# Side-chain replacements in a minibinder for an Imm-5-like domain-containing protein

The binder covers a largely helical surface of an Imm-5-like domain-containing protein from Cytophagales, where hydrophobic side chains and histidines lie among arginines and lysines. It is a 68-residue minibinder that meets this surface with its first and third helices. All structures and effects on binding described here come from computational prediction, and none from measurement.

Target sequence: MRDARFVAEHRGGPLKRQQHNALLEWASKCVKHVLDKIGENSNPSFIKILDVGEAWKNGNASVGDARNAAFAAIAIAKALEDPVKIAAARAVGHVVAVAHMADHALRAADYALKALSKDERVLERQWQNEQLPVSIKSLVLATRK

Starting binder sequence: SNSANMSPAEVEALADRLAELYSEAESAKELKRRVAGIKKLTDNEDVHRWGENLIEIKEADEADEAAQ

Predicted structure:
Amino acid sequence: MRDARFVAEHRGGPLKRQQHNALLEWASKCVKHVLDKIGENSNPSFIKILDVGEAWKNGNASVGDARNAAFAAIAIAKALEDPVKIAAARAVGHVVAVAHMADHALRAADYALKALSKDERVLERQWQNEQLPVSIKSLVLATRK
Amino acid sequence: SNSANMSPAEVEALADRLAELYSEAESAKELKRRVAGIKKLTDNEDVHRWGENLIEIKEADEADEAAQ
Repeated sequence: MRDARFVAEHRGGPLKRQQHNALLEWASKCVKHVLDKIGENSNPSFIKILDVGEAWKNGNASVGDARNAAFAAIAIAKALEDPVKIAAARAVGHVVAVAHMADHALRAADYALKALSKDERVLERQWQNEQLPVSIKSLVLATRK
Repeated sequence: SNSANMSPAEVEALADRLAELYSEAESAKELKRRVAGIKKLTDNEDVHRWGENLIEIKEADEADEAAQ
């Protein structure tokens, strides 16, 4: 069920653009942190997709550009066999999906965790929560449980 | 076709509707049914592609939830 708290202000919801941008930025930070851990931080396909999310945040790309980048991530995940890399590709796609669906920030963070072993996930999740800026911290923590 | 006549604003409205359907649907099966309804309204390639993308995301989420 859609969480009304993540509905963007221009669509009549309570999520201010600053919070929307912060969600994408936080999701990107979470995913990049894991990409570093799994040795995928220099993957040019992932970098290109994440750069579209940054451009959208800065007003230099459209929501449509972000949707197309999310589609590219889906295609990458479908072509992969390694579960770690598949989880990473899905995490990357969810970051840019935040542009049109802000609650996908939580899915991006969760998919980043799935790229790690079960033993690593608890501490990584704690680290992810510690990275939340004040503008979105209560919103995200209330939803993540 | 409908894609030649659809304004950018109309495309964005349908994309927003697809995002709402994705969030409302409790399963990928339900989402697939509801997206099919939107796809009947237009031949627009971007609307169709985004609808299929959302179904794939929902299916992946379900598969991962089932594995936990």

Each round makes one replacement in the binder and compares the result with the reference, the best design up to that point.

1. Binder Glu24, on helix 1, only grazes the target's Met1 and Arg2. Is the E24W variant predicted to be a stronger binder than the starting reference, or a weaker one? A weaker one. It has no reliably modelled position on the target, and the faint contacts of Glu24 do not explain the loss.

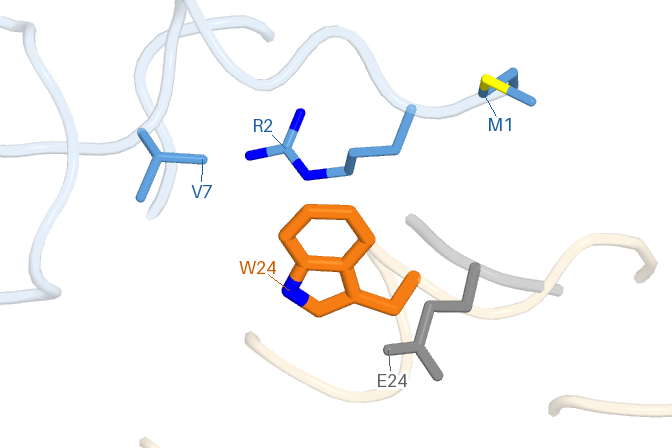
E24W beside target Met1, Arg2 and Val7, with the old side chain gray, the new one orange and the target's residues blue. Throughout, dashed lines are the polar contacts of just the one model drawn; only those that persist from model to model count as bonds in the text.

2. Binder Arg49, on helix 3, hydrogen-bonds to target Asn68 and lies against Phe71. What happens to predicted binding with R49E? It weakens, and the binder's placement becomes uncertain. Glutamate is shorter and cannot donate a hydrogen bond, so it may preserve neither contact.

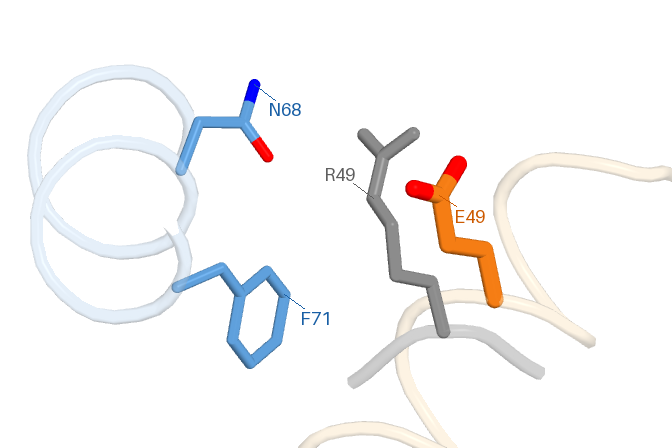
R49E with target Asn68 and Phe71.

3. Binder Glu12, on helix 1, forms a salt bridge with target Arg67. Does the E12Q variant gain or lose computed affinity relative to the reference? It loses affinity. No dependable complex emerges, but glutamine keeps the shape and drops the charge, which suggests that the charge matters.

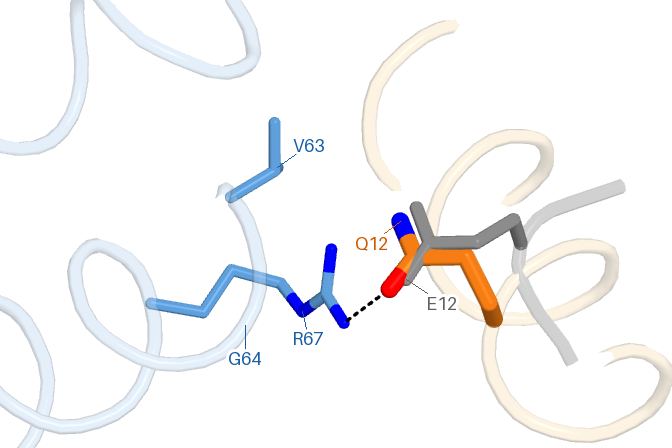
E12Q with target Val63, Gly64 and Arg67.

4. The reference still has Arg49 against target Asn68 and Phe71. Would R49F be a gain or a loss for modelled binding? A loss, with no clear docking position. A ring could in principle stack on Phe71, but like glutamate it cannot supply arginine's hydrogen bond, a plausible cause of both results.

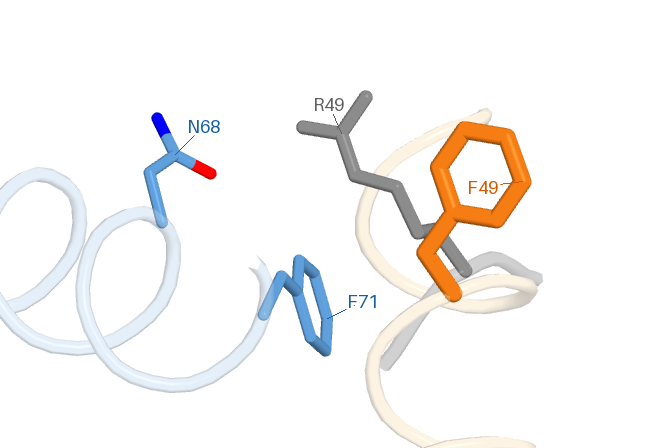
R49F with target Asn68 and Phe71.

5. Binder Glu56, on helix 3, makes a salt bridge with target Lys78. Which better describes the E56S variant, a stronger or a weaker predicted binder? A much stronger one, and it becomes the reference. Ser56 hydrogen-bonds to Lys78, while binder Trp50 gains contact with target Met101, and binder Ile57 with target His94. Binder Lys58 also no longer sits near the like charge of target Arg107. The small serine may let helix 3 settle more snugly.

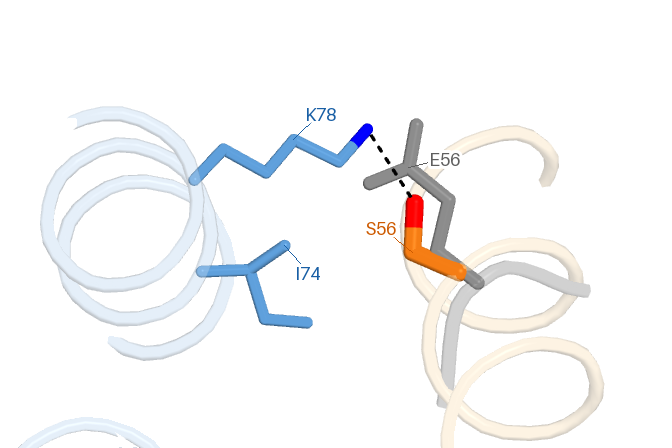
E56S with target Ile74 and Lys78.

6. Binder Tyr22, on helix 1, rests on target Met101 and His104 and hydrogen-bonds to Arg107. How does computed binding respond to Y22E? It gets far weaker, and the bound arrangement is unresolved. Any attraction between glutamate and Arg107 apparently cannot make up for the ring's packing.

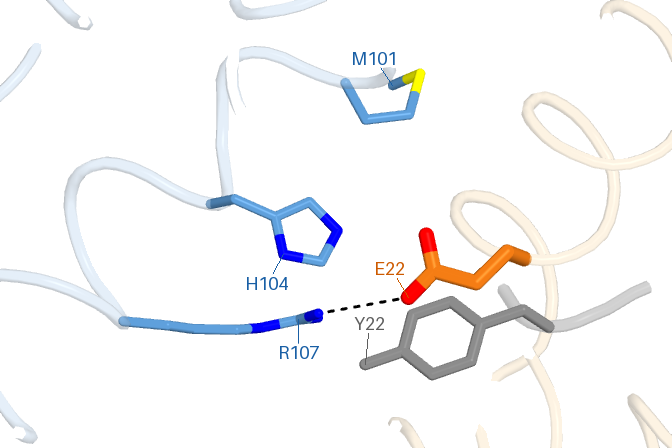
Y22E with target Met101, His104 and Arg107.

7. Binder Asp46, on helix 3, makes only glancing contact with target Asn68. Is D46L expected to gain or lose affinity? It loses a great deal, and the binder cannot be placed with confidence. That small contact explains little, though an acid may suit the neighbourhood of target Arg67 better than leucine does.

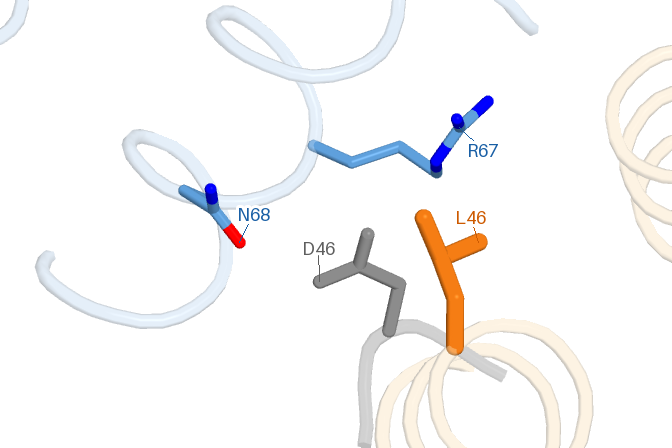
D46L with target Arg67 and Asn68.

8. Binder Ala15, on helix 1, just brushes target Arg67 and His100. Would A15I be a predicted gain or a loss? A large loss, leaving no trustworthy model of the complex. Isoleucine branches right beside the backbone, which may be awkward where this helix passes the target.

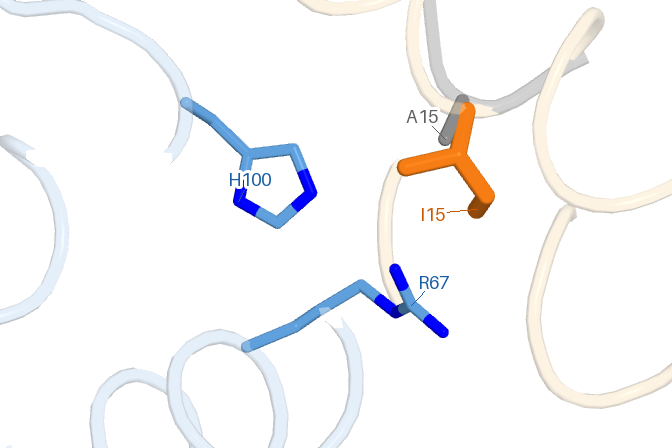
A15I with target Arg67 and His100.

9. Binder Tyr22 still touches target Met101, His104 and Arg107. Is the Y22Q variant modelled as a stronger or a weaker binder than the reference? A far weaker one, with no settled placement. Neutral glutamine suffers as glutamate does, so the missing ring is a likelier cause than charge.

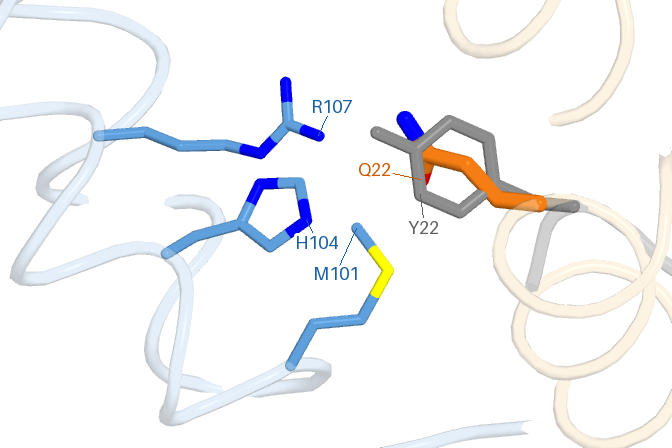
Y22Q, laid onto the earlier design's pose, with target Met101, His104 and Arg107.

10. Binder Asp16, on helix 1, forms a salt bridge with target Arg11 and a hydrogen bond with His100. What does D16P do to predicted binding? It weakens it sharply, and the docking is uncertain. Proline can make neither bond and probably distorts the helix as well, and this round cannot separate those effects.

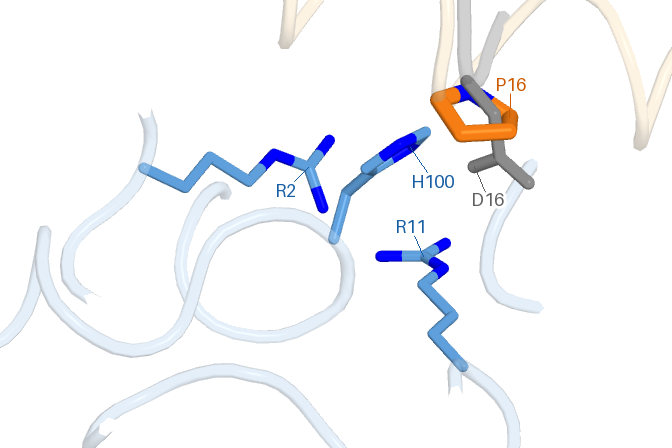
D16P, laid onto the earlier design's pose, with target Arg2, Arg11 and His100.

11. Binder Ile57, on helix 3, sits against target His94 and His104. Does I57F raise or lower computed affinity? It raises it, and the replacement joins E56S in the reference. Phe57 keeps both histidine contacts and also reaches target Ile74, Gly93, Ala97 and Met101, so its ring seems to fill a broad hollow. The gain comes even though binder Tyr22 loses its hydrogen bond to target Arg107.

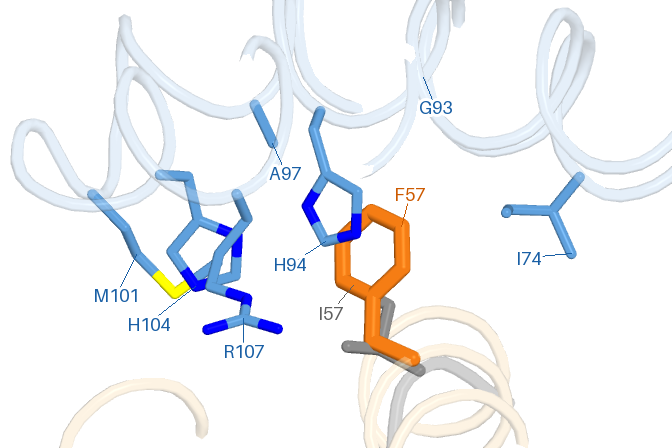
I57F with target Ile74, Gly93, His94, Ala97, Met101, His104 and Arg107.

12. Binder Phe57 now spans the target from Ile74 to His104. Would F57M be a gain or a loss for expected binding? A loss. Methionine touches only target Ile74 and His94, presumably because a slim, flexible chain covers less of the hollow than a ring.

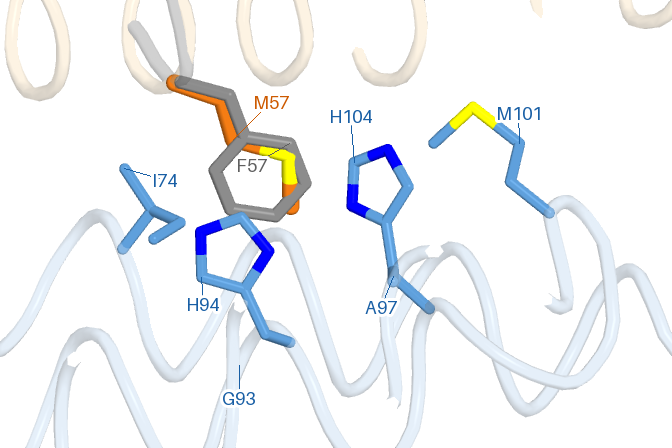
F57M with target Ile74, Gly93, His94, Ala97, Met101 and His104.

13. Binder Asn53, on helix 3, contacts target Ala70 and Phe71 and hydrogen-bonds to the latter's backbone. Does N53V make a stronger or a weaker predicted binder? A stronger one, and it is carried forward. Val53 meets target Ala70, Phe71 and Ile74, a nonpolar patch that probably suits it better than an amide. Elsewhere, binder Asp46 gains a salt bridge to target Arg67, and binder Trp50 and Glu52 reach target Ala97 and Phe71, respectively. Binder Ser56 gives up its bond to target Lys78.

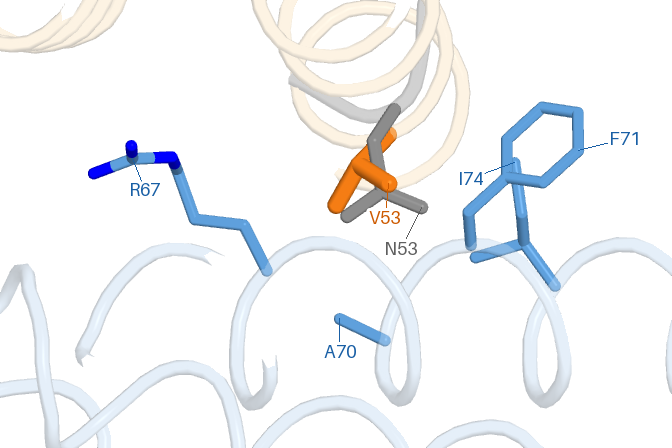
N53V with target Arg67, Ala70, Phe71 and Ile74.

14. Binder Val53 nestles against target Ala70, Phe71 and Ile74. What happens to modelled binding with V53F? It gets much weaker. Phe53 leaves Phe71 and extends to target Gly93 and Ala97. Binder Trp50 and Phe57 both lose contact with Ala97, and Phe57 also loses target Met101. The added ring appears to compete for space that its neighbours already fill.

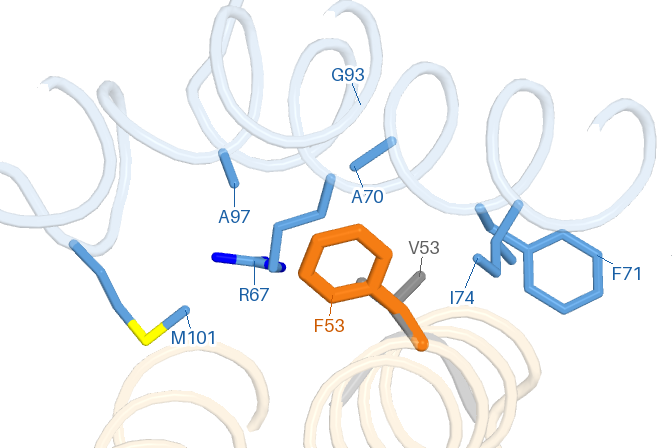
V53F with target Arg67, Ala70, Phe71, Ile74, Gly93, Ala97 and Met101.

15. With Val53 in the reference, binder Phe57 still occupies the hollow between target Ile74 and His104. Does F57M gain or lose predicted affinity in this setting? Neither; affinity is about the same, and Phe57 stays. Met57 touches only target His94, while new hydrogen bonds join binder Ser23 to the backbone of target Met1, and binder Asp46 to target Asn68 in place of its salt bridge. These contacts do not clearly explain the contrast with round 12, but the ring's value seems to depend on its neighbours.

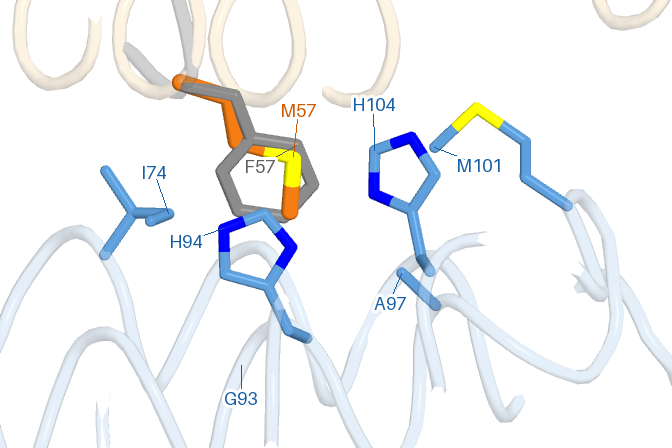
F57M with target Ile74, Gly93, His94, Ala97, Met101 and His104.

16. Binder Ala15 now leans on target Arg67. Would A15Q be a gain or a loss for computed binding? Neither one, so the reference stands. Gln15 keeps that contact, while the bonds made by binder Asp46 and Arg49 shift or lapse. This suggests that isoleucine's trouble lies more in shape than in size, although the two are tested on different references.

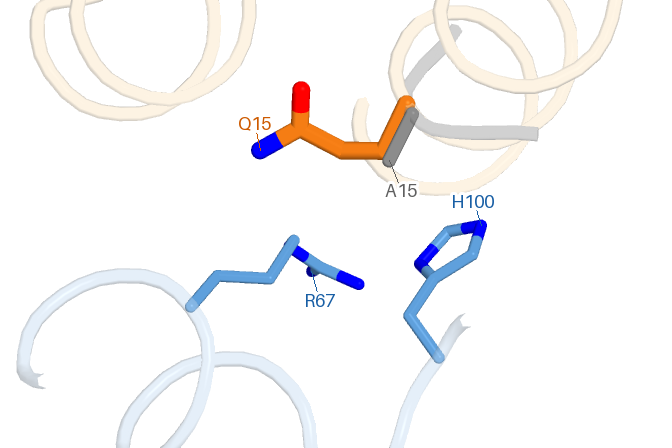
A15Q with target Arg67 and His100.

17. Binder Glu24 lies at the rim, scarcely reaching target Met1. Is the E24R variant predicted to bind more strongly or more weakly? It binds about equally and is not kept. Arg24 is just as peripheral, so charge seems to matter little here, and the result with tryptophan remains unexplained.

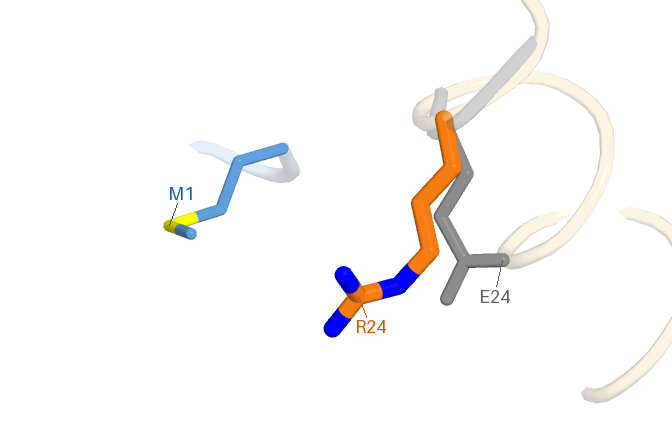
E24R with target Met1.

18. Binder Ser56 rests against target Ile74. What happens to expected binding with S56Q? It falls steeply. Gln56 keeps that contact and hydrogen-bonds to target Lys78, but binder Glu12 and Ala15 lose their hold on target Arg67, and binder Asp16 loses its bond to target His100. Binder Arg49 also comes close to the like-charged Arg67. As with glutamate, a long side chain here may shift how the whole binder sits.

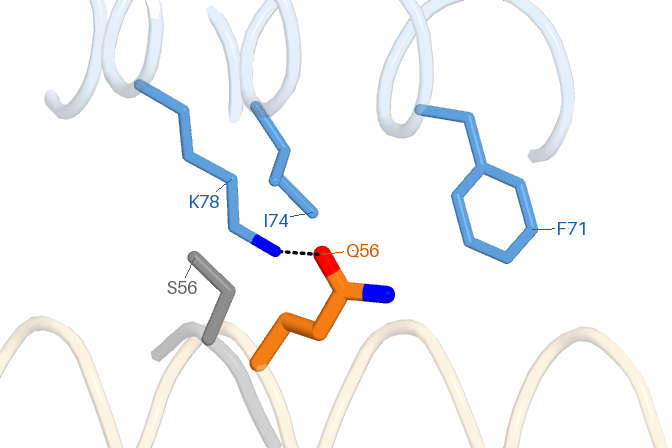
S56Q with target Phe71, Ile74 and Lys78.

The best design overall is the reference from round 13, carrying N53V, E56S and I57F. It is predicted to bind far better than the start, and its interface is modelled with confidence.

Final binder sequence: SNSANMSPAEVEALADRLAELYSEAESAKELKRRVAGIKKLTDNEDVHRWGEVLISFKEADEADEAAQ

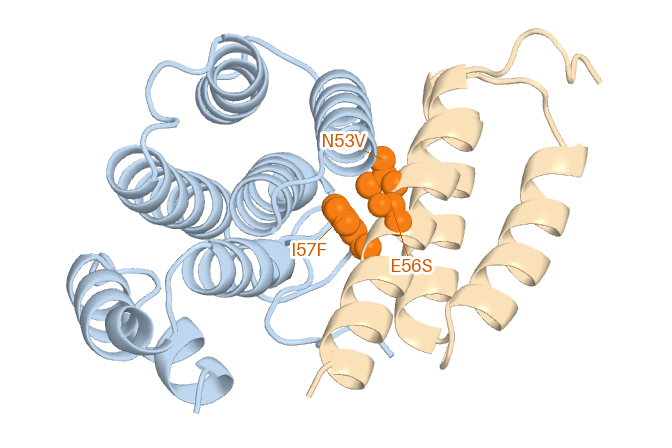
The whole final complex, with the target pale blue, the binder pale orange and the side chains that differ from the start as orange spheres.

The predictions favor a closely fitted nonpolar centre on the binder's helix 3. Valine suits position 53, against target Ala70, Phe71 and Ile74, and a small serine suits 56. Phenylalanine at 57 fills the hollow around target Ala97, though methionine does about as well once Val53 is present. Binder Trp50 and Leu54, which are never varied, cover target Met101, and on helix 1 the ring of Tyr22 is favored against target His104.

Around that centre, the predictions favor acids facing the target's basic residues: binder Glu12 and Asp46 at target Arg67, and binder Asp16 at target Arg11. The untested binder Asp61 and Asp64 likewise pair with target Arg107 and Lys114. Arginine is preferred at binder position 49, beside target Asn68 and Phe71. The predictions disfavor a bulky ring at 53, long polar side chains at 56, isoleucine at 15, proline at 16, tryptophan at 24 and the loss of the ring at 22.